# Mutating an antibody Fv against a bacterial ATP-cone protein

Target, a bacterial ATP-cone domain-containing protein: MRKMEKKMVVKRDGTNEEFDRNKVFNSIVGATGTPEEAEKITSGIESWVNNSMEPIKTLDIRSRVAAALKGTNPTAAQLYETYEKPA

Starting Fv: VH: EVQLVESGGGVVQPGGSLRLSCAASGFTLSKYDMHWVRQAPGKGLEWVSVIIAGLGPTYYADSVKGRFSISRDDSKNSLYLQMNSLRTEDTALYYCAKGDYIFDDDGFFFPAGLDVWGQGTTVTVSS VL: QSVLTQPPSASGTPGQRVTISCSGSSSYIEYLLLNWYQQLPGTAPKLLIYSNNKRPSGVPDRFSGSKSGTSASLAISGLQSEDEADYYCAAVYEHNAYVFGGGTKLTVL

This is the structural model for those sequences.
């Protein structure tokens, strides 16, 4: 029987990487979030990624985090919507 | 060269006010989180306040909330700390510091520490 | 009360490896990215380590950071007399606010 497997996510450039819940957690804290907000949202993202039959796109993770923040931390939600990788 | 230079410290009685300034050079101040951090004589570092890059929301340590106000003037590339209702426990060396970020390939960003500090300006609150 | 706890002092002799610990009182410390700062006598703090174990440009590789669970360490190998300083761990905890440890005074004997 398979043990708990690390789930893969699909990056913006099409490559795969292992899902890292701490990346989601820390990006929320770094966008004016609190540890409590970060843990609640990260746990929801982690469950979604683990229960998906196909690899989740990191951009969809980012969109889902922003949506979850809108009601409780609109500054963080806006930062998530406006940050882009430098060209 | 990237530099931060604080000024405006001095001696003031309890209940008084001071305004600290921090002149930035070598970078655009509004593109980074800008912080005030203080250090009481013989003590450790204590975070005081931040103004967030871009949009500019502000946050404060509980010990100064309601008494201190952080601001910036983008045309002068300068950061300020207005300190009102000063107390003896506010006596410290006040640093301004630049908060850095790292960006990953997917547009997530992470705080990467306070990478540039000024030399500080001294505030003494005493009768 | 500090969320991050450091020993008040540490010591070593030139050439030795010393470690400075930093432990968190909150379970969230396991997930947070820790920084380390060096403060030489009479000077401003300087960033040594960010993101638990990464070095800024110009910081020698004899400084290294690690984190396991709610505990983190700064290691200094090849200890030199100019390493005598105060060392602080820190993290962004909420609202982009920094939380600093109490600091560790390192003496080089």
């Amino acid at each position: 029987m398979r043990k708990m497997e690390k789930k893969m996510v699909v990056k913006r450039d099409g490559t795969n990487e292992e899902f890292d819940r701490n990346k989601v957690f820390n990006s929320i804290v770094g966008a004016t979030g609190t540890p409590e907000e970060a843990e609640k949202i990260t746990s929801g993202i982690e469950s979604w990624v683990n229960n998906s039959m196909e690899p989740i796109k990191t951009l969809d993770i980012r969109s889902r985090v922003a949506a979850a923040l809108k009601g409780t931390n609109p500054t963080a939600a806006q930062l998530y919507e406006t940050y882009e990788k430098p060209a | 060269e990237v530099q931060l230079v604080e000024s405006g410290g001095g001696v003031v009685q309890p209940g008084g006010s001071l305004r600290l300034s921090c002149a930035a050079s070598g970078f655009t101040l509004s593109k980074y989180d800008m912080h005030w951090v203080r250090q009481a004589p013989g003590k450790g570092l204590e975070w005081v306040s931040v103004i967030i890059a871009g949009l500019g929301p502000t946050y404060y340590a509980d010990s100064v909330k309601g008494r201190f106000s952080i601001s910036r003037d983008d045309s002068k590339n300068s950061l300020y700390l207005q300190m009102n209702s000063l107390r003896t426990e506010d006596t410290a060396l006040y640093y301004c510091a630049k908060g850095d970020y790292i960006f990953d390939d997917d547009g997530f960003f992470f705080p990467a520490g306070l990478d540039v500090w000024g030399q500080g300006t001294t505030v003494t609150v005493s009768s | 009360q500090s969320v991050l706890t450091q020993p008040p002092s540490a010591s070593g002799t030139p050439g030795q490896r010393v470690t400075i610990s930093c432990s968190g009182s909150s379970s969230y410390i396991e997930y947070l990215l820790l920084n380390w700062y060096q403060q030489l006598p009479g000077t401003a703090p300087k960033l040594l380590i960010y993101s638990n174990n990464k070095r800024p440009s110009g910081v020698p590789d004899r400084f290294s950071g690690s984190k396991s669970g709610t505990s983190a360490s700064l290691a200094i190998s090849g200890l030199q007399s100019e390493d005598e300083a105060d060392y602080y761990c820190a993290a962004v905890y909420e609202h982009n606010a920094y939380v600093f440890g109490g600091g560790t005074k390192l003496t080089v004997l």

The site centred on the target's helical stretch from Arg21 to Ala31 and the loop after it. Acidic Glu36 and Glu39 lay on one side, with Lys11, Arg12 and the region around Tyr83 on the other.

Antibody residues are marked HC (heavy chain) or LC (light chain), and unmarked ones belong to the target. Numbering is sequential along each chain, not Kabat-style. All structures and binding outcomes here were computed, and none was measured.

## 1. Arginine in place of LC Glu94

LC Glu94, in CDR-L3, rested against Thr34 with its negative charge close to Glu36. The arginine mutant looked like a better predicted binder than the starting Fv and became the working design. The new side chain packed on Pro35 and formed a salt bridge with Glu36, so turning repulsion into attraction probably explained the gain.

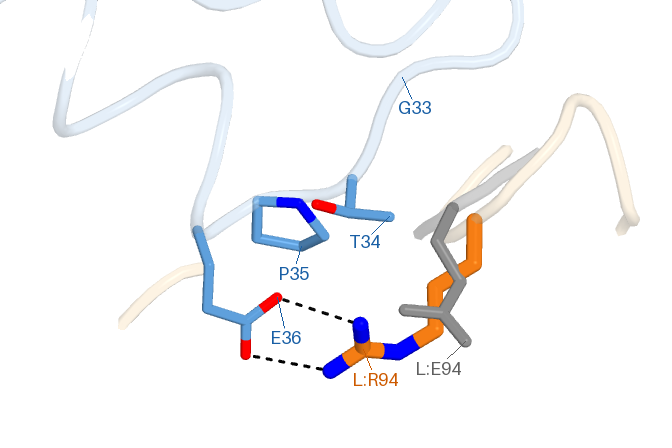
Arginine in place of LC Glu94 near Thr34, Pro35 and Glu36, with the old side chain gray, the new one orange and target residues blue. Each close-up shows one of several predicted models, with close polar atoms joined by dashes; the text follows the consensus of the predictions, so the two can differ.

## 2. Glutamate in place of HC Asp106

This CDR-H3 aspartate touched Lys11, hydrogen-bonded to Arg12 and Thr58, and formed a salt bridge with Lys23, despite lying near Glu17. With glutamate, predicted binding got worse, and the aspartate stayed. The Lys23 bridge and a backbone hydrogen bond to Arg12 were gone. The charge was unchanged, so the extra methylene likely put the carboxylate out of register.

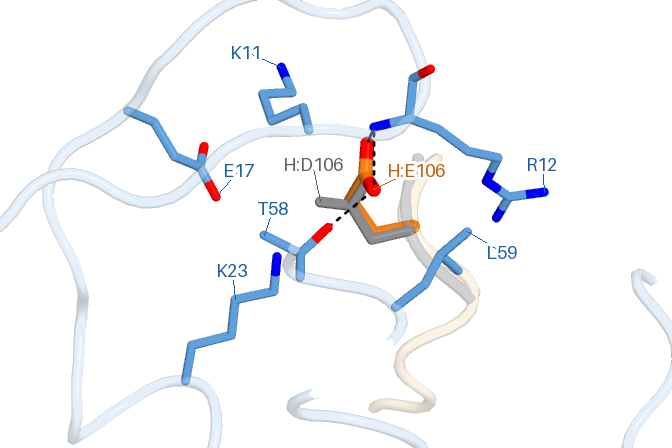
Glutamate in place of HC Asp106, with Lys11, Arg12, Lys23 and Thr58.

## 3. Arginine in place of LC Tyr28

LC Tyr28, in CDR-L1, lay against Phe25 and Pro35. Modelled binding went down sharply with arginine, and the mutant was dropped. No reliable complex emerged to inspect. Glutamates were nearby, but a flexible, charged chain was presumably a poor substitute for a flat ring on this nonpolar patch.

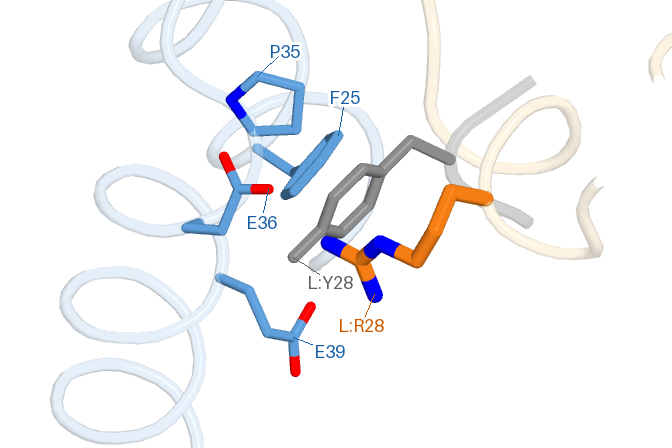
Arginine in place of LC Tyr28, with Phe25, Pro35, Glu36 and Glu39.

## 4. Leucine in place of HC Ala53, aspartate in place of HC Tyr59, glutamate in place of HC Phe108

In CDR-H2, HC Ala53 touched Tyr83 and HC Tyr59 touched Thr32. In CDR-H3, HC Phe108 sat among Lys23, Ser27, Arg62 and Tyr80.

The working design was predicted to be by far the better binder and was kept. The mutant could not be placed on the target with confidence. Trading an enclosed ring for a carboxylate at HC 108 was a plausible cause, but the three mutations could not be separated.

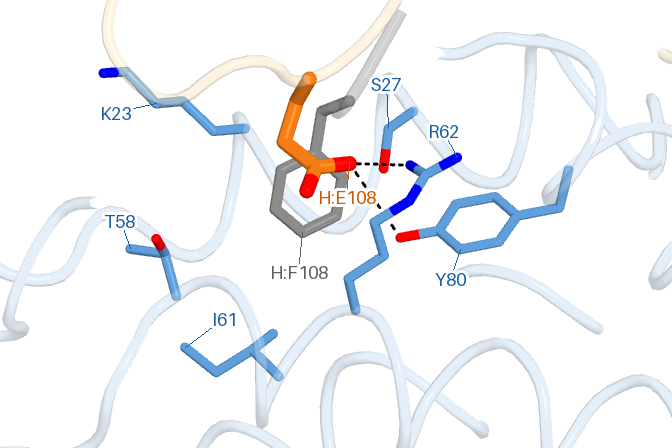
Glutamate in place of HC Phe108, with Lys23, Ser27, Arg62 and Tyr80.

## 5. Serine in place of HC Ala53

The alanine's only partner was Tyr83. The serine mutant looked like neither a better nor a worse binder in the model, so alanine remained. Serine kept the packing and added a hydrogen bond to Tyr83. Such a bond may merely repay the cost of taking a hydroxyl out of water.

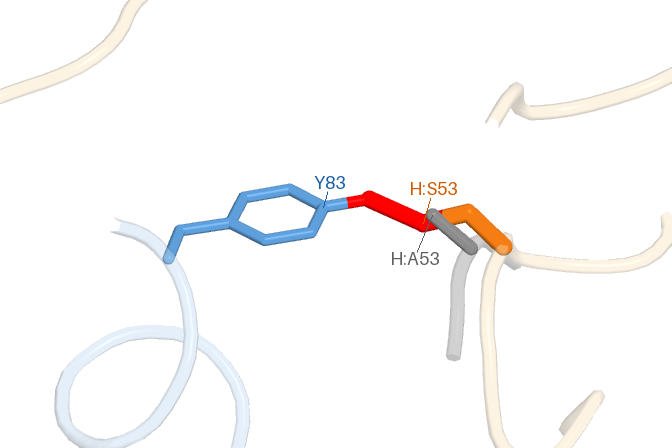
Serine in place of HC Ala53, beside Tyr83.

## 6. Glutamate in place of HC Asp105

HC Asp105 made a salt bridge with Lys11 and a backbone hydrogen bond to Arg12. When it came to glutamate here, predicted binding stayed where it was, and the mutation was not adopted. The bridge survived and packing on Lys11 appeared, but the Arg12 bond went and the carboxylate approached Asp13. These effects may have cancelled.

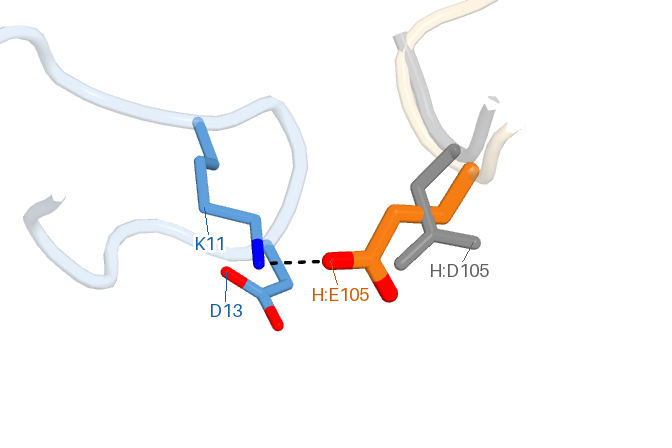
Glutamate in place of HC Asp105, with Lys11 and Asp13.

## 7. Methionine in place of HC Tyr101

This CDR-H3 tyrosine hydrogen-bonded to the Gly30 backbone and leaned on Tyr83. Computed binding went up with methionine, and the mutant became the working design.

Methionine only grazed Gly30, so its own contacts did not explain the gain. Elsewhere, HC Leu55 met Leu79, LC Leu32 met Phe25 and LC Val92 met Val29, while HC Lys31 and HC Phe109 lost contacts. Removing the ring may have let the loops settle differently.

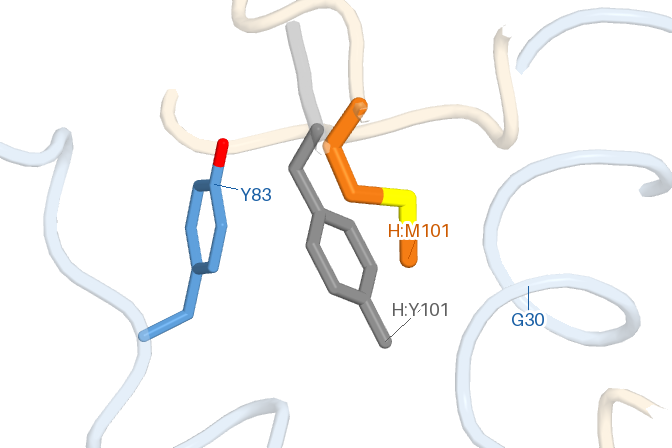
Methionine in place of HC Tyr101, with Gly30 and Tyr83.

## 8. Arginine in place of HC Tyr59, serine in place of HC Asp105, histidine in place of LC Tyr31

HC Tyr59 touched Thr32, and the HC Asp105 backbone bonded to Arg12. LC Tyr31 packed against Asn22 and Phe25 and made a backbone hydrogen bond to Asn26.

The prediction left the working design far ahead, and all three mutations were discarded. There was no trustworthy bound structure. Losing an acid near the basic patch or shrinking the ring on Phe25 could have hurt, but no single mutation could be blamed.

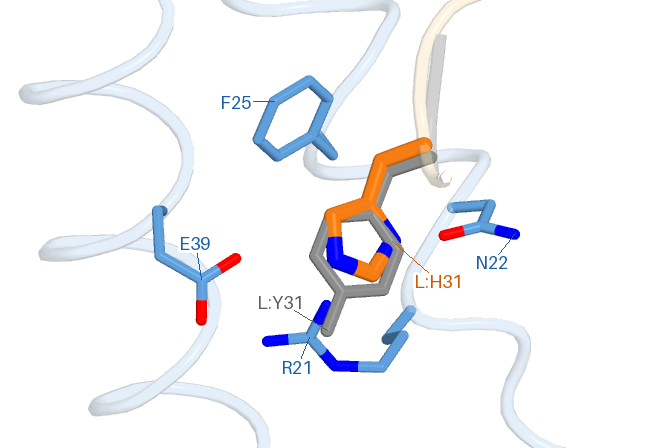
Histidine in place of LC Tyr31, with Arg21, Asn22 and Phe25.

## 9. Tyrosine in place of HC Ile102

HC Ile102, in CDR-H3, had no consistent contact with the target. The tyrosine mutant looked like a far worse predicted binder, and isoleucine stayed. The model found no convincing docking arrangement. Target contacts could not account for this, but the isoleucine may have supported the shape of the loop.

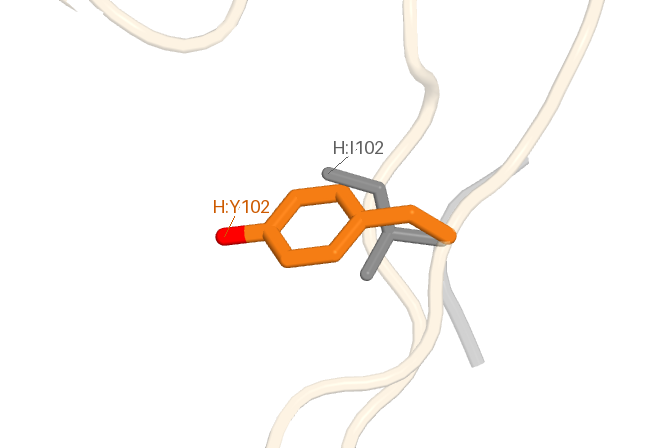
Tyrosine in place of HC Ile102, laid onto the earlier design's pose, with no target residue close enough to draw.

## 10. Serine in place of LC Asn96

This CDR-L3 asparagine touched Thr32 and hydrogen-bonded to the backbones of Gly30 and Thr32. With serine, expected binding held about level, and the working design was unchanged. The shorter side chain lost those bonds and only brushed Val29, Gly30 and Thr32, suggesting that the bonds had contributed little net energy.

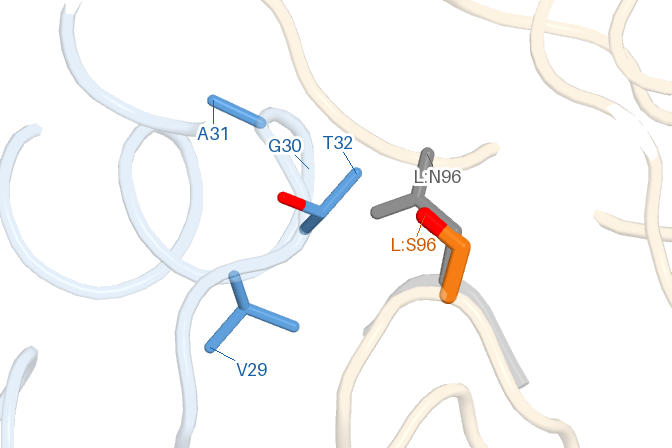
Serine in place of LC Asn96, with Val29, Gly30 and Thr32.

## 11. Arginine in place of LC Leu33

LC Leu33, in CDR-L1, packed against Asn26. Predicted binding fell steeply with arginine, which was rejected. No dependable model of the complex resulted. A positive charge may have been hard to accommodate against this helix, which also carried Lys23.

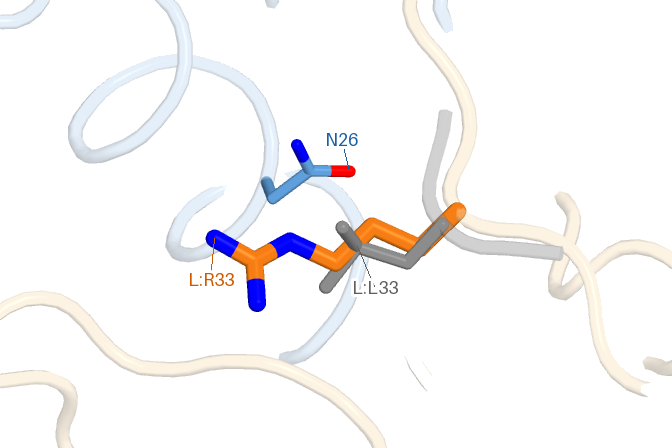
Arginine in place of LC Leu33, laid onto the earlier design's pose beside Asn26.

## 12. Tryptophan in place of LC Tyr28

The tyrosine now touched Phe25, Pro35, Glu36 and Glu39. The tryptophan mutant was predicted to match the working design, so tyrosine was retained. The indole covered the same residues, although LC Leu32 and LC Val92 lost contacts. Set beside the arginine result, this suggested that an aromatic face mattered here and extra size added nothing.

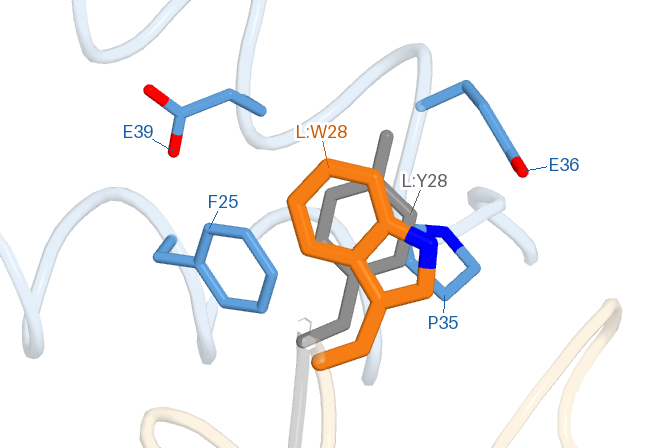
Tryptophan in place of LC Tyr28, with Phe25, Pro35, Glu36 and Glu39.

## 13. Threonine in place of HC Ile102

The isoleucine still had no lasting partner on the target. The threonine mutant looked like a worse binder in the model and was set aside. Threonine made no stable contact either, and HC Leu55 lost touch with Leu79. Since both larger and smaller replacements had fared worse, isoleucine's shape and nonpolar character probably mattered within the antibody.

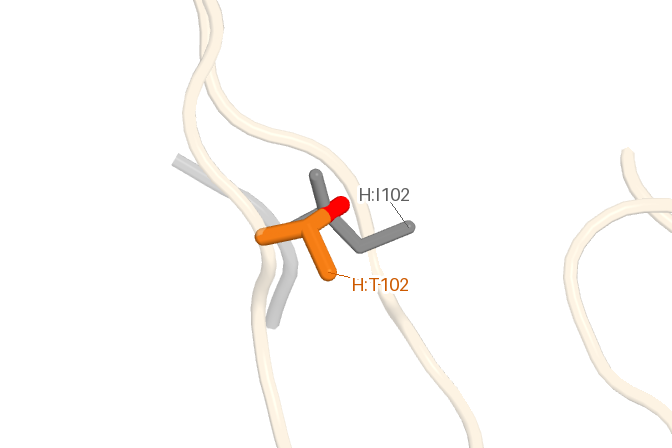
Threonine in place of HC Ile102, with no target residue near enough to show.

## 14. Methionine in place of HC Ala53, alanine in place of HC Gly107, phenylalanine in place of LC Leu33

HC Ala53 now only skimmed Leu79, HC Gly107 lightly touched Arg12, Arg62 and Tyr83, and LC Leu33 rested on Asn26. With these mutations, predicted binding got better, and all three entered the working design.

HC Met53 packed on Tyr83. HC Ala107 touched Thr58 and made a backbone hydrogen bond to Tyr80. LC Phe33 spread across Asn22, Lys23 and Asn26, with a backbone bond to Asn26. CDR-H3 also rearranged, as HC Asp105 took over contacts with Lys11 and Arg12 from HC Asp106. Fuller packing was a likely reason for the gain, though no mutation could be credited alone.

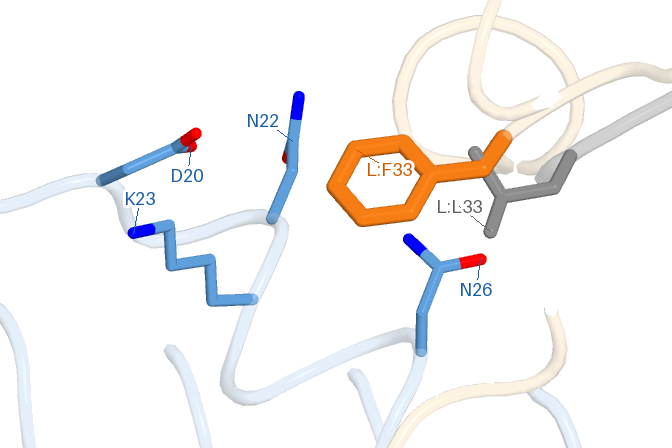
Phenylalanine in place of LC Leu33, with Asn22, Lys23 and Asn26.

## 15. Asparagine in place of LC Val92

This CDR-L3 valine packed against Val29. Modelled binding stayed put with asparagine, and valine was kept. The polar side chain hardly reached Val29, so that small hydrophobic contact was apparently dispensable.

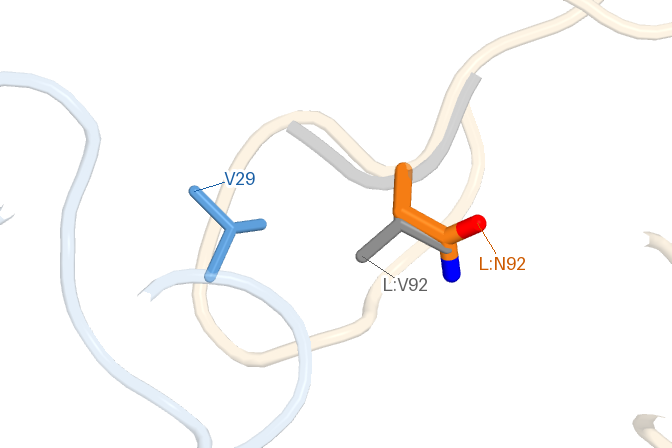
Asparagine in place of LC Val92, beside Val29.

## 16. Aspartate in place of HC Phe110

HC Phe110, in CDR-H3, lay over Lys23 and Asn26. The working design was predicted to be the better binder, and it stood. Aspartate made only glancing contact with Asn26 and formed no salt bridge with Lys23, while HC Lys31 and HC Tyr32 lost Pro86. The ring had probably supplied packing that a short acid could not replace.

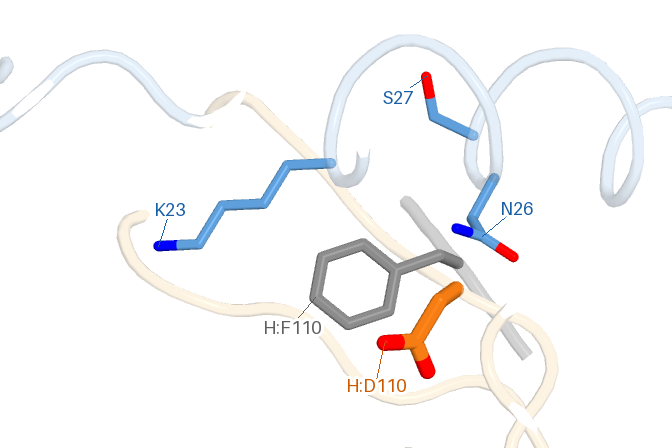
Aspartate in place of HC Phe110, with Lys23, Asn26 and Ser27.

## 17. Leucine in place of HC Tyr59

The tyrosine's only partner was Thr32. The leucine mutant looked no better or worse as a predicted binder and was not taken forward. Leucine scarcely touched Thr32, while HC Pro57 picked up Leu79. The ring seemed unnecessary, although this did not show whether the earlier charged replacements were tolerable.

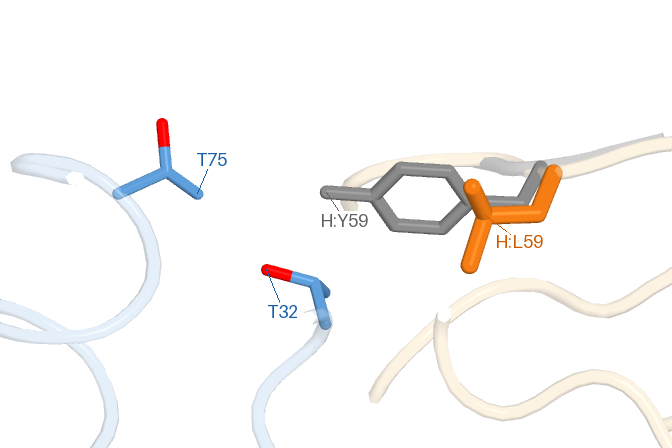
Leucine in place of HC Tyr59, with Thr32 and Thr75.

## 18. Leucine in place of HC Phe103

This CDR-H3 ring lay along Tyr83, Glu84, Lys85 and Pro86. With leucine, computed binding stayed about where it was, and phenylalanine remained. Leucine held on to Tyr83 and Lys85, which suggested that a smaller hydrophobic group was enough near the target's C-terminus.

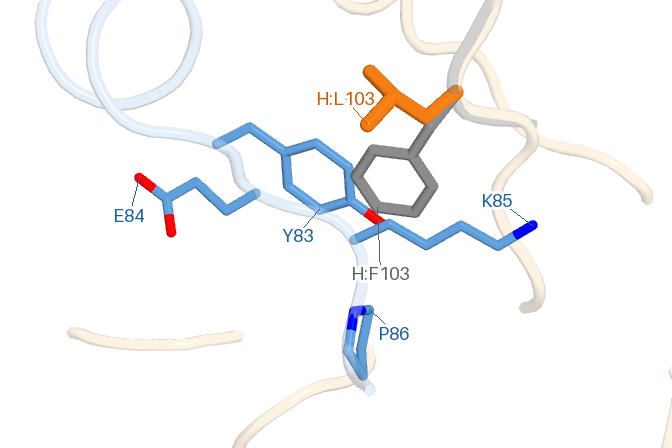
Leucine in place of HC Phe103, with Tyr83, Glu84, Lys85 and Pro86.

## The final design

Mutant 14 was the best overall, carrying LC Phe33, LC Arg94, HC Met53, HC Met101 and HC Ala107. It was predicted to bind far better than the starting Fv, with a confidently modelled interface.

Final Fv: VH: EVQLVESGGGVVQPGGSLRLSCAASGFTLSKYDMHWVRQAPGKGLEWVSVIIMGLGPTYYADSVKGRFSISRDDSKNSLYLQMNSLRTEDTALYYCAKGDMIFDDDAFFFPAGLDVWGQGTTVTVSS VL: QSVLTQPPSASGTPGQRVTISCSGSSSYIEYLFLNWYQQLPGTAPKLLIYSNNKRPSGVPDRFSGSKSGTSASLAISGLQSEDEADYYCAAVYRHNAYVFGGGTKLTVL

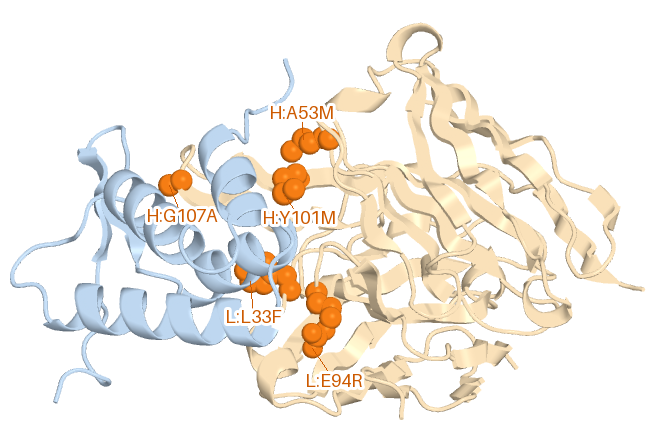
The final complex, with the target pale blue, the Fv pale orange and side chains that differ from the start as orange spheres.

## What this target wanted from a binder

The predictions favored broad nonpolar coverage of the central helix. That meant an aromatic at LC 28 over Phe25 and Pro35, phenylalanine at HC 110 over Lys23 and Asn26, and leucine or phenylalanine at LC 33. HC Phe108, HC Phe109 and LC Tyr31 also packed extensively, but none was tested alone.

They favored complementary charge on the flanks, with arginine at LC 94 facing Glu36 and the acidic HC 104 to 106 stretch facing Lys11, Arg12 and Lys23. Either acid served at HC 105, whereas HC 106 preferred aspartate. Within CDR-H3, methionine at HC 101 and isoleucine at HC 102 were favored despite little direct contact. HC 59, HC 103, LC 92 and LC 96 tolerated the smaller or more polar residues tried singly.

The main thing the predictions argued against was replacing a packing residue at LC 28, LC 33 or HC 110 with a charged one, even with an opposite charge nearby.